Researcher: The target is a WXG100 family type VII secretion target from an uncultured Microbacterium species, possibly just one domain: MFDRIDVSLGAMMDAEKSLNDRAQGLEDRASDLADGIAALRATTSGEASDAAVRELQRARQTTLTHAQSLRSNATALESIASVYDQADLSGARAFGES

The starting design is a 94-residue minibinder: GRKRRRRRRRRRRRRLRVLKRIERKLDAESDELRFIIEALSNVEDILKRRAPRGGPRRGAAIVARIRRSLDAAEALLRFVDRVRPIFAALIEGV

Folding the sequences together gives this model.
């Protein structure tokens, strides 16, 4: 019983860390895209170049939104792990008569 | 004349370097998204093992939330893959 709870909590904590690490990676990729957009603007012009910049800007914005979503998911995992721990304690009390 | 040709070649080479760097950045973005898809798939599997069929509503809601994140990551990966050929075309045109 406790072994199953400990393994489950550990797996969720590992998942939380992984999601935050991936969010950091996406933030780094968004910074890379921002650098690319600036360089493209400095070296090219015209309608095709402007369209390419708009696509990169959209990719950057969507990337940042997804990073934010991953961090929100990591927070949700932490919150859920706490709820599962409380539910398990409540069930043990019910069986053991408080 | 000769000065103009040298300036034109230098500007062209600079544009090519910038475009190729952007192409590599998009490749790096695709790689990161593949890692994220794998990570989200692992999270989904963990949650499904803890929330059996017909399990608590809290578990089902979280699985659905993770599934939406996974779908969004896959959609972003497809979008990035569509953007990359734009830069291949721009490189050809330089």
């Amino acid at each position: 019983m406790f072994d199953r709870i400990d393994v489950s909590l550990g797996a969720m904590m590992d998942a939380e860390k992984s999601l935050n690490d991936r969010a950091q990676g996406l933030e780094d990729r968004a910074s890379d895209l921002a650098d690319g957009i600036a360089a493209l603007r400095a070296t090219t012009s015209g309608e095709a170049s402007d369209a390419a910049v708009r696509e990169l800007q959209r990719a950057r914005q969507t990337t940042l939104t997804h990073a934010q979503s991953l961090r929100s998911n990591a927070t949700a995992l932490e919150s859920i792990a706490s709820v599962y721990d409380q539910a398990d304690l409540s069930g043990a009390r019910a069986f053991g008569e408080s | 004349g000769r000065k103009r040709r040298r300036r034109r070649r230098r500007r062209r080479r600079r544009r090519l370097r910038v475009l190729k760097r952007i192409e590599r950045k998009l490749d790096a973005e695709s790689d990161e998204l593949r890692f994220i898809i794998e990570a989200l798939s692992n999270v989904e599997d963990i949650l499904k093992r803890r929330a059996p069929r017909g399990g608590p509503r809290r578990g089902a809601a979280i699985v659905a939330r993770i599934r939406r994140s996974l779908d969004a990551a896959e959609a972003l990966l497809r979008f990035v893959d569509r953007v990359r050929p734009i830069f291949a075309a721009l490189i050809e045109g330089v």

Where does it sit?

Modeller: Its two helices lie along a helical target surface, where leucines such as Leu19, Leu40, Leu56 and Leu70 mix with charged residues such as Arg22 and Asp32. The structures and binding outcomes here are all computed predictions, not measurements. Each mutant is compared with the template, the best design so far. Changes are always in the binder, and the residues they touch belong to the target.

Researcher: Take Leu47Ile, Ser69Arg and Leu76Met. Leu47 rests on Leu77, Ser69 hydrogen-bonds to the target's Ser69 and Asn73, and Leu76 meets Thr62.

Modeller: This mutant is predicted to bind worse, with no reliable placement on the target. Arginine may be too large for the serine's spot.

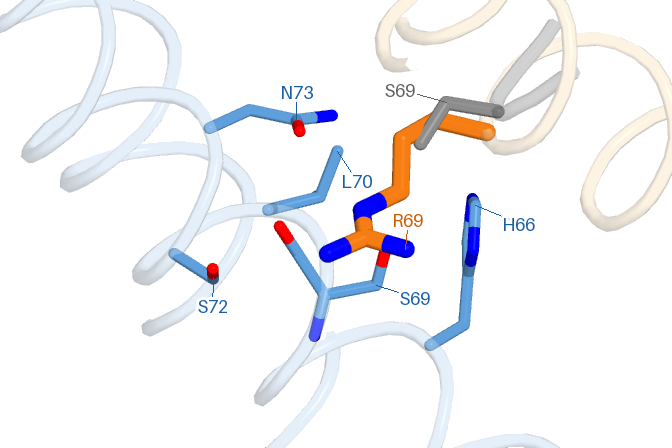
Ser69Arg overlaid on the template pose near target His66, Ser69 and Asn73, with the old side chain gray, the new one orange and the target blue. The close-ups each come from a single predicted structure, whose polar contacts are dashed; only those that persist from model to model count as bonds in the text.

Researcher: What about Arg15Glu, Lys25Glu and Ile86Arg? Arg15 contacts Thr44, Lys25 forms a salt bridge with Asp32, and Ile86 grazes Glu55.

Modeller: It scores below the template, and its position is uncertain. Glu25 would put one acid against another, which plausibly contributes.

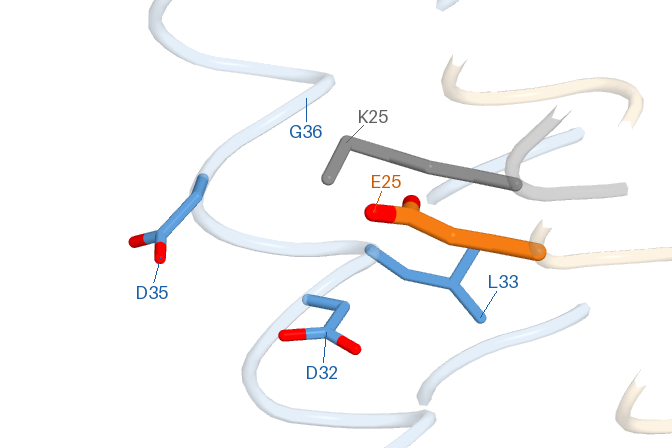
Lys25Glu beside target Asp32 and Asp35.

Researcher: And Glu29Arg, Glu32Met and Arg65Gln? Glu29 hydrogen-bonds to Thr63, Glu32 pairs with Arg22, and Arg65 hydrogen-bonds to Ser72.

Modeller: Predicted binding is worse, without a dependable pose. Removing two acids near the target's Arg22 and Arg29 may spoil the charge match.

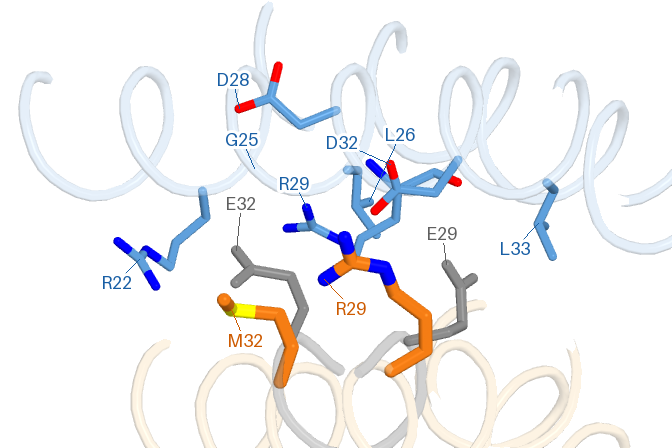
Glu29Arg and Glu32Met overlaid near target Arg22 and Arg29.

Researcher: Consider Glu32Pro, Leu33Ser and Ile36Phe in the first helix. Glu32 pairs with Arg22, Leu33 brushes His66, and Ile36 nestles against Arg22, Leu26 and Leu70.

Modeller: That scores below the template and finds no clear fit. Proline tends to break helices, and phenylalanine could crowd the interface.

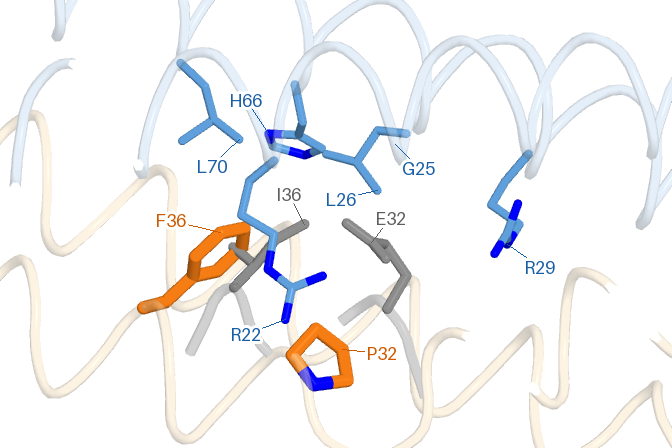
Ile36Phe and Glu32Pro near target Arg22, Leu26 and Leu70.

Researcher: How about Glu29Tyr with Phe79Met? Glu29 bonds to Thr63, while Phe79, in the second helix, lies on Arg58 and Ala59.

Modeller: The pair is predicted to bind worse, and the pose is unresolved. Adding a ring at 29 or losing one at 79 could be responsible.

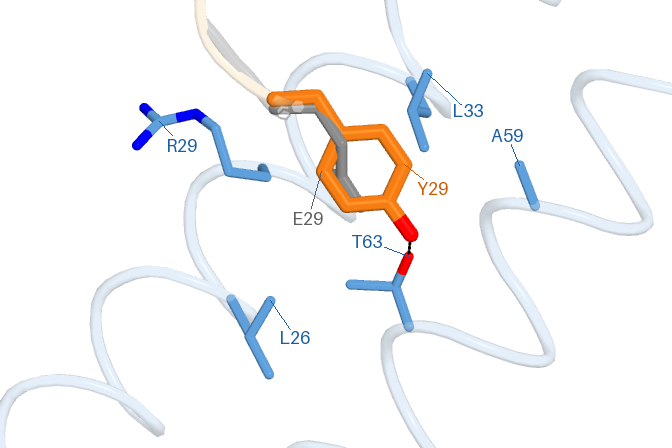
Glu29Tyr near target Arg29 and Thr63.

Researcher: Glu32Ala and Phe87Ala? These replace the partner of Arg22 and a ring covering Ala52 and Leu56.

Modeller: They score below the template, with no trustworthy arrangement. Alanine probably cannot replace either the charge or the hydrophobic cover.

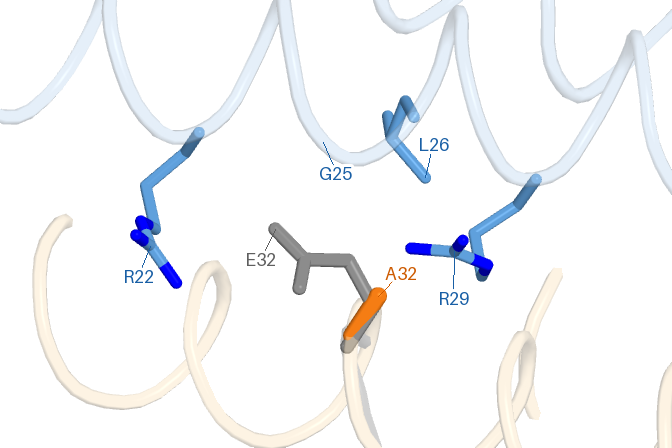
Glu32Ala overlaid near target Arg22 and Arg29.

Researcher: Lys3Pro with Arg65Gln? Lys3 has no lasting contact, and Arg65 bonds to Ser72.

Modeller: The prediction is for worse binding. With the placement in doubt, contacts cannot explain why.

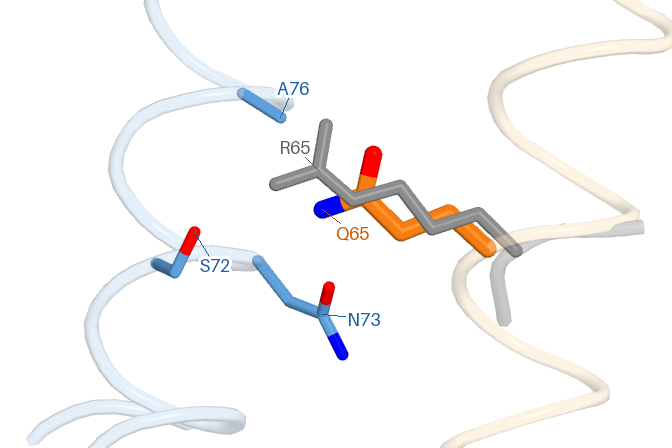
Arg65Gln overlaid near target Ser72 and Asn73.

Researcher: Now Val18Ile, Leu19Val and Glu29Gly. Val18 sits against Ala39 and Leu40, Leu19 skims the same leucine, and Glu29 bonds to Thr63.

Modeller: This scores below the template and lacks a convincing pose. Glycine may loosen the first helix.

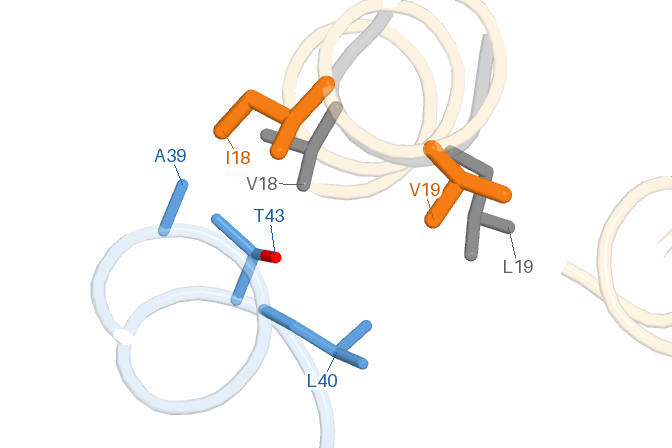
Val18Ile and Leu19Val overlaid near target Ala39 and Leu40.

Researcher: What of Leu26Gly and Phe79Tyr? The binder's Leu26 touches Leu56, and Phe79 covers Arg58 and Ala59.

Modeller: That mutant is predicted to bind worse, with no settled position. Glycine likely costs both hydrophobic contact and helix stability, though the tyrosine may matter too.

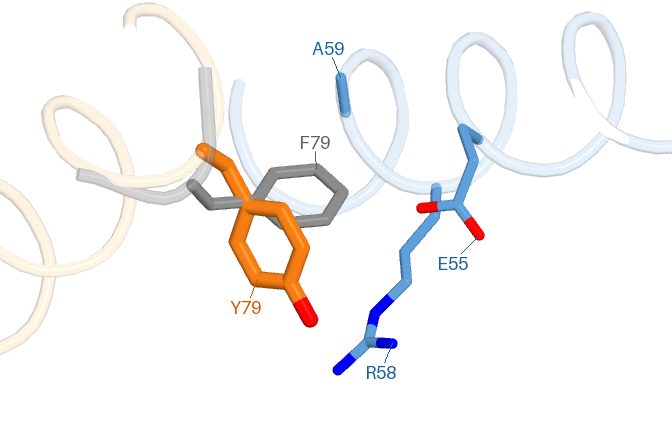
Phe79Tyr overlaid near target Arg58 and Ala59.

Researcher: And Glu32Gln with Leu76Arg? Glu32 pairs with Arg22, and Leu76 leans on Thr62.

Modeller: It scores below the template, again without a firm placement. Glutamine keeps the shape but drops the charge, and Arg76 might be repelled by the target's Arg58.

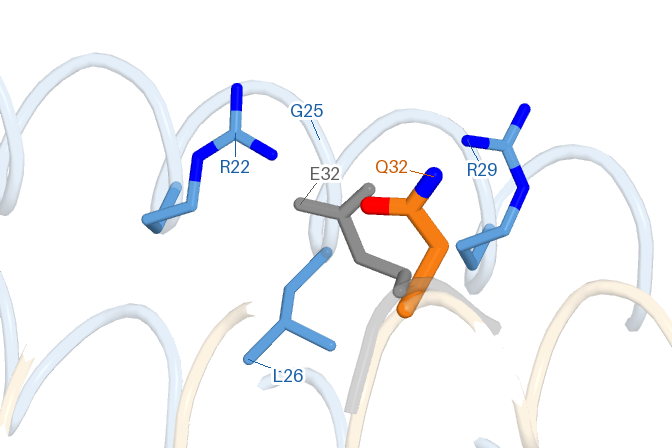
Glu32Gln overlaid near target Arg22 and Arg29.

Researcher: Take Lys25Gln and Pro56Asp. Lys25 pairs with Asp32, while Pro56, in the loop between the helices, has no lasting contact.

Modeller: This is predicted to bind much better and becomes the template. Gln25 rests on Asp32 and hydrogen-bonds to its backbone, and Asp56 hydrogen-bonds to Tyr84. The binder's Phe35 also gains contact with Arg22, and its Arg50 with Met12. The loop may now anchor that end, but the credit cannot be split between the changes.

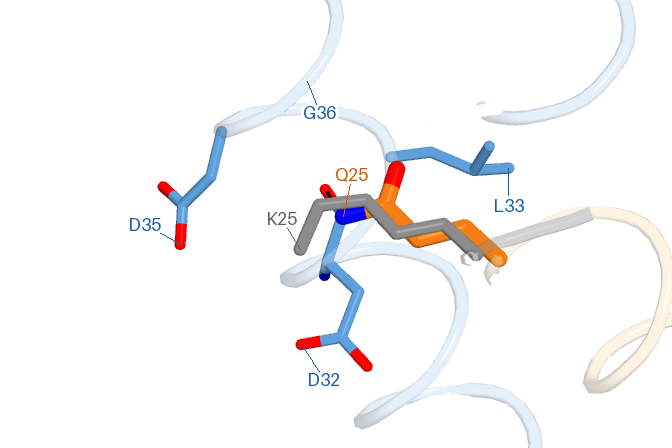
Lys25Gln beside target Asp32 and Leu33.

Researcher: On that template, Arg65Leu and Ala73Phe? Arg65 now only grazes Ser72, Asn73 and Ala76, and Ala73 sits against His66.

Modeller: The mutant scores far below the template, with no credible pose. A ring probably cannot fit where alanine approaches so closely, and leucine offers no side-chain hydrogen bond.

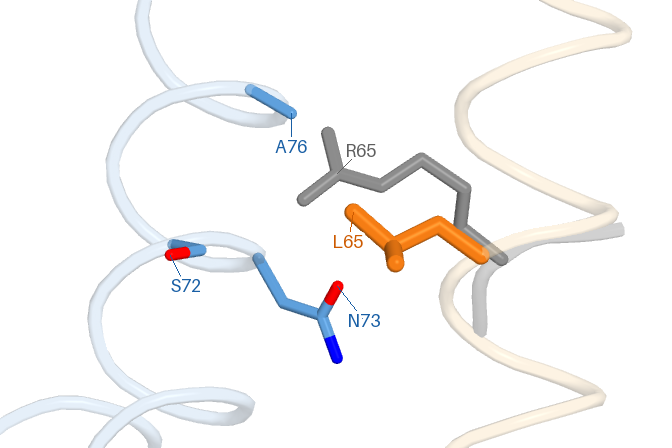
Arg65Leu overlaid near target Ser72, Asn73 and Ala76.

Researcher: How about Arg15Val, Arg53Glu and Phe79Leu? Arg15 touches Thr44, the loop's Arg53 has no regular partner, and Phe79 covers Arg58 and Ala59.

Modeller: Predicted binding is worse. Val15 meets Thr43 and Thr44, Glu53 stays free, and Leu79 keeps the ring's partners. A few contacts even appear elsewhere, so the cause is unclear; perhaps leucine covers less surface.

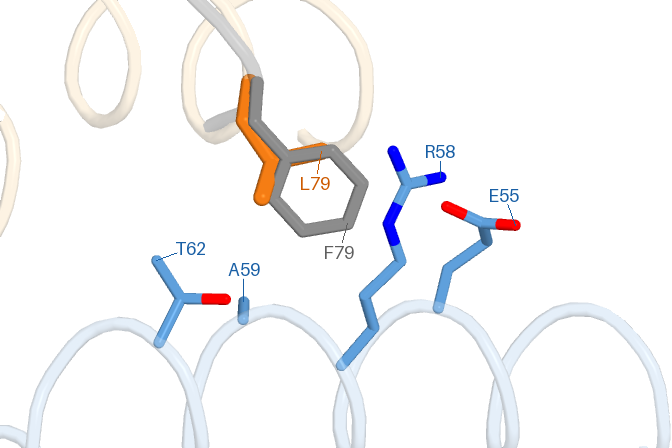
Phe79Leu beside target Arg58 and Ala59.

Researcher: Ile22Val and Gly59Phe? Ile22 fits among Gly36, Leu40 and Leu56, and Gly59 lightly touches Ile80 and Tyr84.

Modeller: It is predicted to bind much worse. Phe59 gains contact with Ile80 and Tyr84, but Val22 no longer reaches Leu40, although the binder's Leu19 now does, and Arg50 loses Met12. Valine may leave a gap, or the ring may displace the loop end.

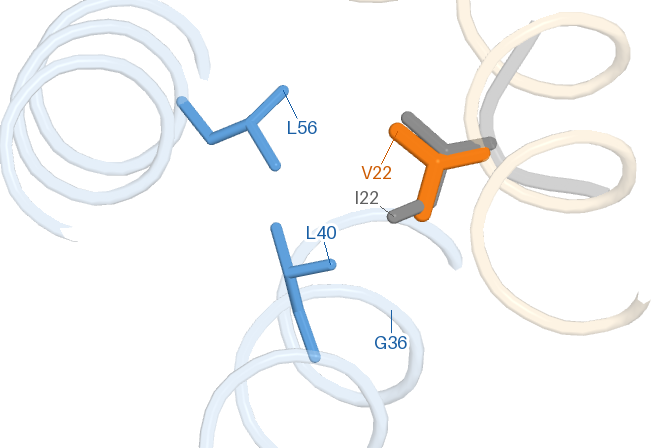
Ile22Val near target Gly36, Leu40 and Leu56.

Researcher: And Arg21Gln with Gln25Arg? Arg21 skims Asp35, Gly36 and Ala39, while Gln25 bonds to the backbone of Asp32.

Modeller: This scores below the template. Gln21 loses touch, and Arg25 keeps the backbone bond without forming a salt bridge. Positive charge at 25 seems to offer no advantage, though the loss could come from 21.

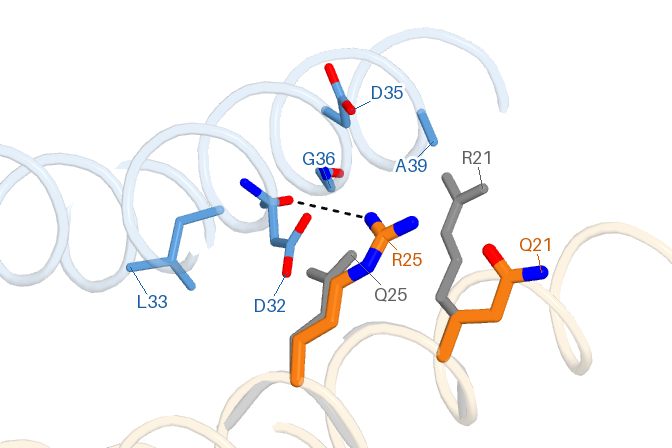
Gln25Arg and Arg21Gln near target Asp32, Asp35 and Ala39.

Researcher: What about Glu29Ile and Val94Leu? Glu29 bonds to Thr63, and the terminal Val94 has no steady partner.

Modeller: It scores about level with the template, which stays. Ile29 lies against the target's Arg29 and Leu94 remains free, while Gln25 picks up Leu33 and Ile36 picks up His66. Nonpolar contact apparently offsets the lost hydrogen bond.

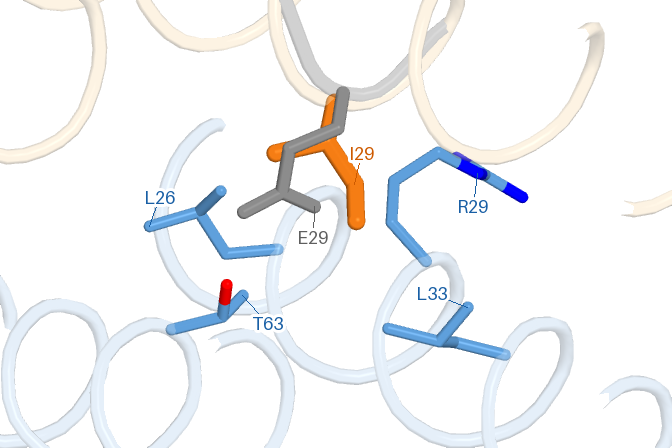
Glu29Ile near target Arg29 and Thr63.

Researcher: Consider Arg49Glu, Pro52Arg and Phe79Leu. Arg49 has no stable contact, Pro52 rests on Tyr84, and Phe79 on Arg58 and Ala59.

Modeller: Worse binding is predicted. Leu79 keeps its partners, but neither Glu49 nor Arg52 holds the target, and Arg50 loses Met12. The binder's Arg82 also nears the target's Arg58. That repulsion and a looser loop may both count.

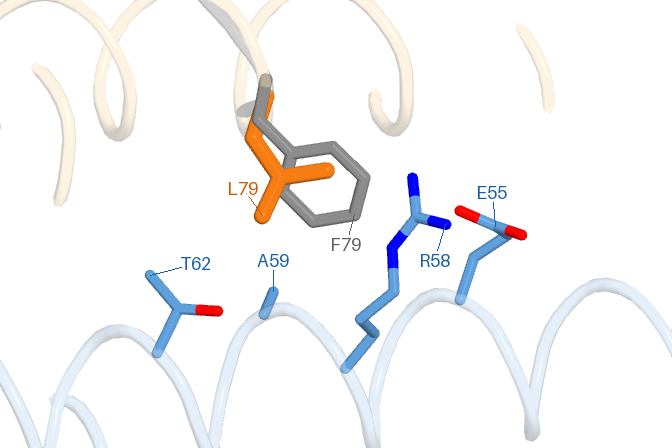
Phe79Leu near target Glu55, Arg58 and Ala59.

Researcher: Glu29Arg, Val43His and Arg50Met? Glu29 bonds to Thr63, Val43 meets Leu19 and Leu77, and Arg50 lies on Met12 and Tyr84 while pairing with Asp88.

Modeller: That scores far below the template and cannot be placed reliably. Histidine likely suits the leucine patch poorly, methionine cannot form the salt bridge, and arginine at 29 would face the target's Arg29.

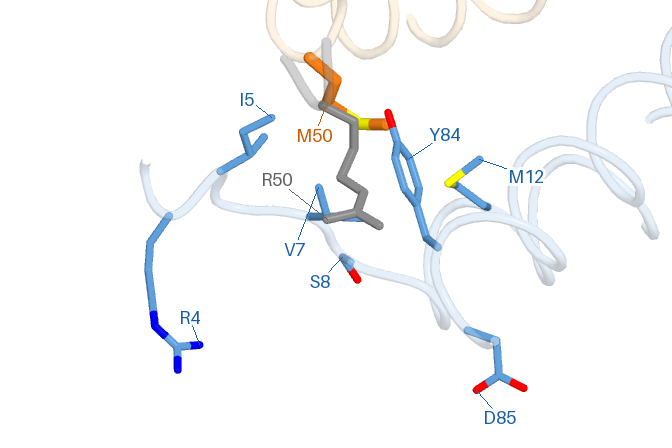
Arg50Met near target Met12 and Tyr84.

Researcher: And Ile36Val, Arg58Ala and Arg65Gln? Ile36 contacts Arg22, Leu26 and Leu70, the binder's Arg58 rests on Ile80, and Arg65 grazes Ser72, Asn73 and Ala76.

Modeller: This is predicted to bind better and becomes the template. Val36 keeps all three partners, Ala58 only brushes Ile80, and Gln65 hydrogen-bonds to Asn73, while the bond between the two Ser69 residues disappears. The new bond may help, but Arg65Gln also appears in two mutants that score below the starting design, so context seems to matter.

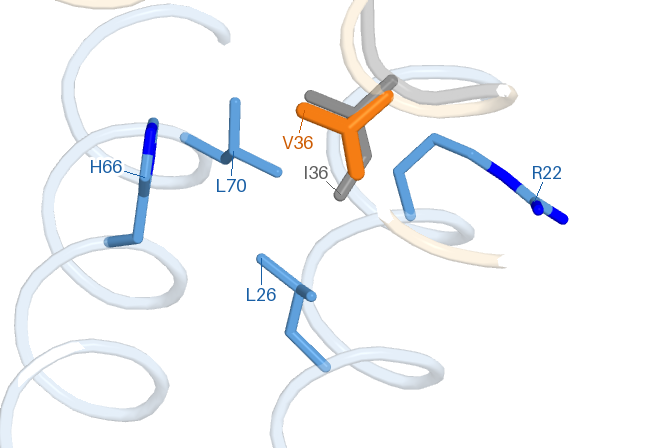
Ile36Val among target Arg22, Leu26 and Leu70.

Researcher: Which design is best overall?

Modeller: That one, carrying Lys25Gln, Ile36Val, Pro56Asp, Arg58Ala and Arg65Gln. It is predicted to bind much better than the start, with a confidently modelled interface. Its sequence is: GRKRRRRRRRRRRRRLRVLKRIERQLDAESDELRFVIEALSNVEDILKRRAPRGGDRAGAAIVAQIRRSLDAAEALLRFVDRVRPIFAALIEGV

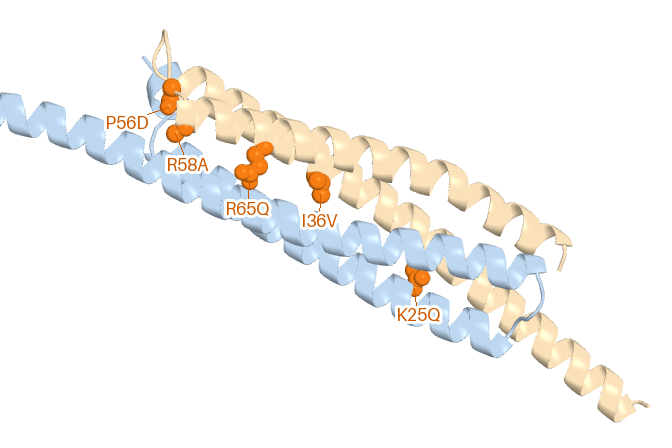
The final complex, with the target pale blue, the binder pale orange and the changed side chains as orange spheres.

Researcher: So what does this target want from a binder?

Modeller: The predictions favor a long hydrophobic stripe: binder Val18, Ile22, Leu26, Val36, Leu40, Val43 and Leu47 against the target's leucines, with Leu76, Phe79 and Phe87 alongside. Around it they favor an acid at 32 for Arg22, glutamine at 25 for the Asp32 backbone, and neutral polar residues at 65 and 69 for Asn73. Near the loop, Arg50 pairs with Asp88, while Pro52 and Asp56 hold Tyr84. Position 29 accepts glutamate or isoleucine.

They disfavor bulk at 36, 59, 69 and 73, shrinking 22, 79 or 87, losing the charge at 32 or 50, and new glycine or proline in the helices. Every mutant combines changes, so each of these preferences is an inference.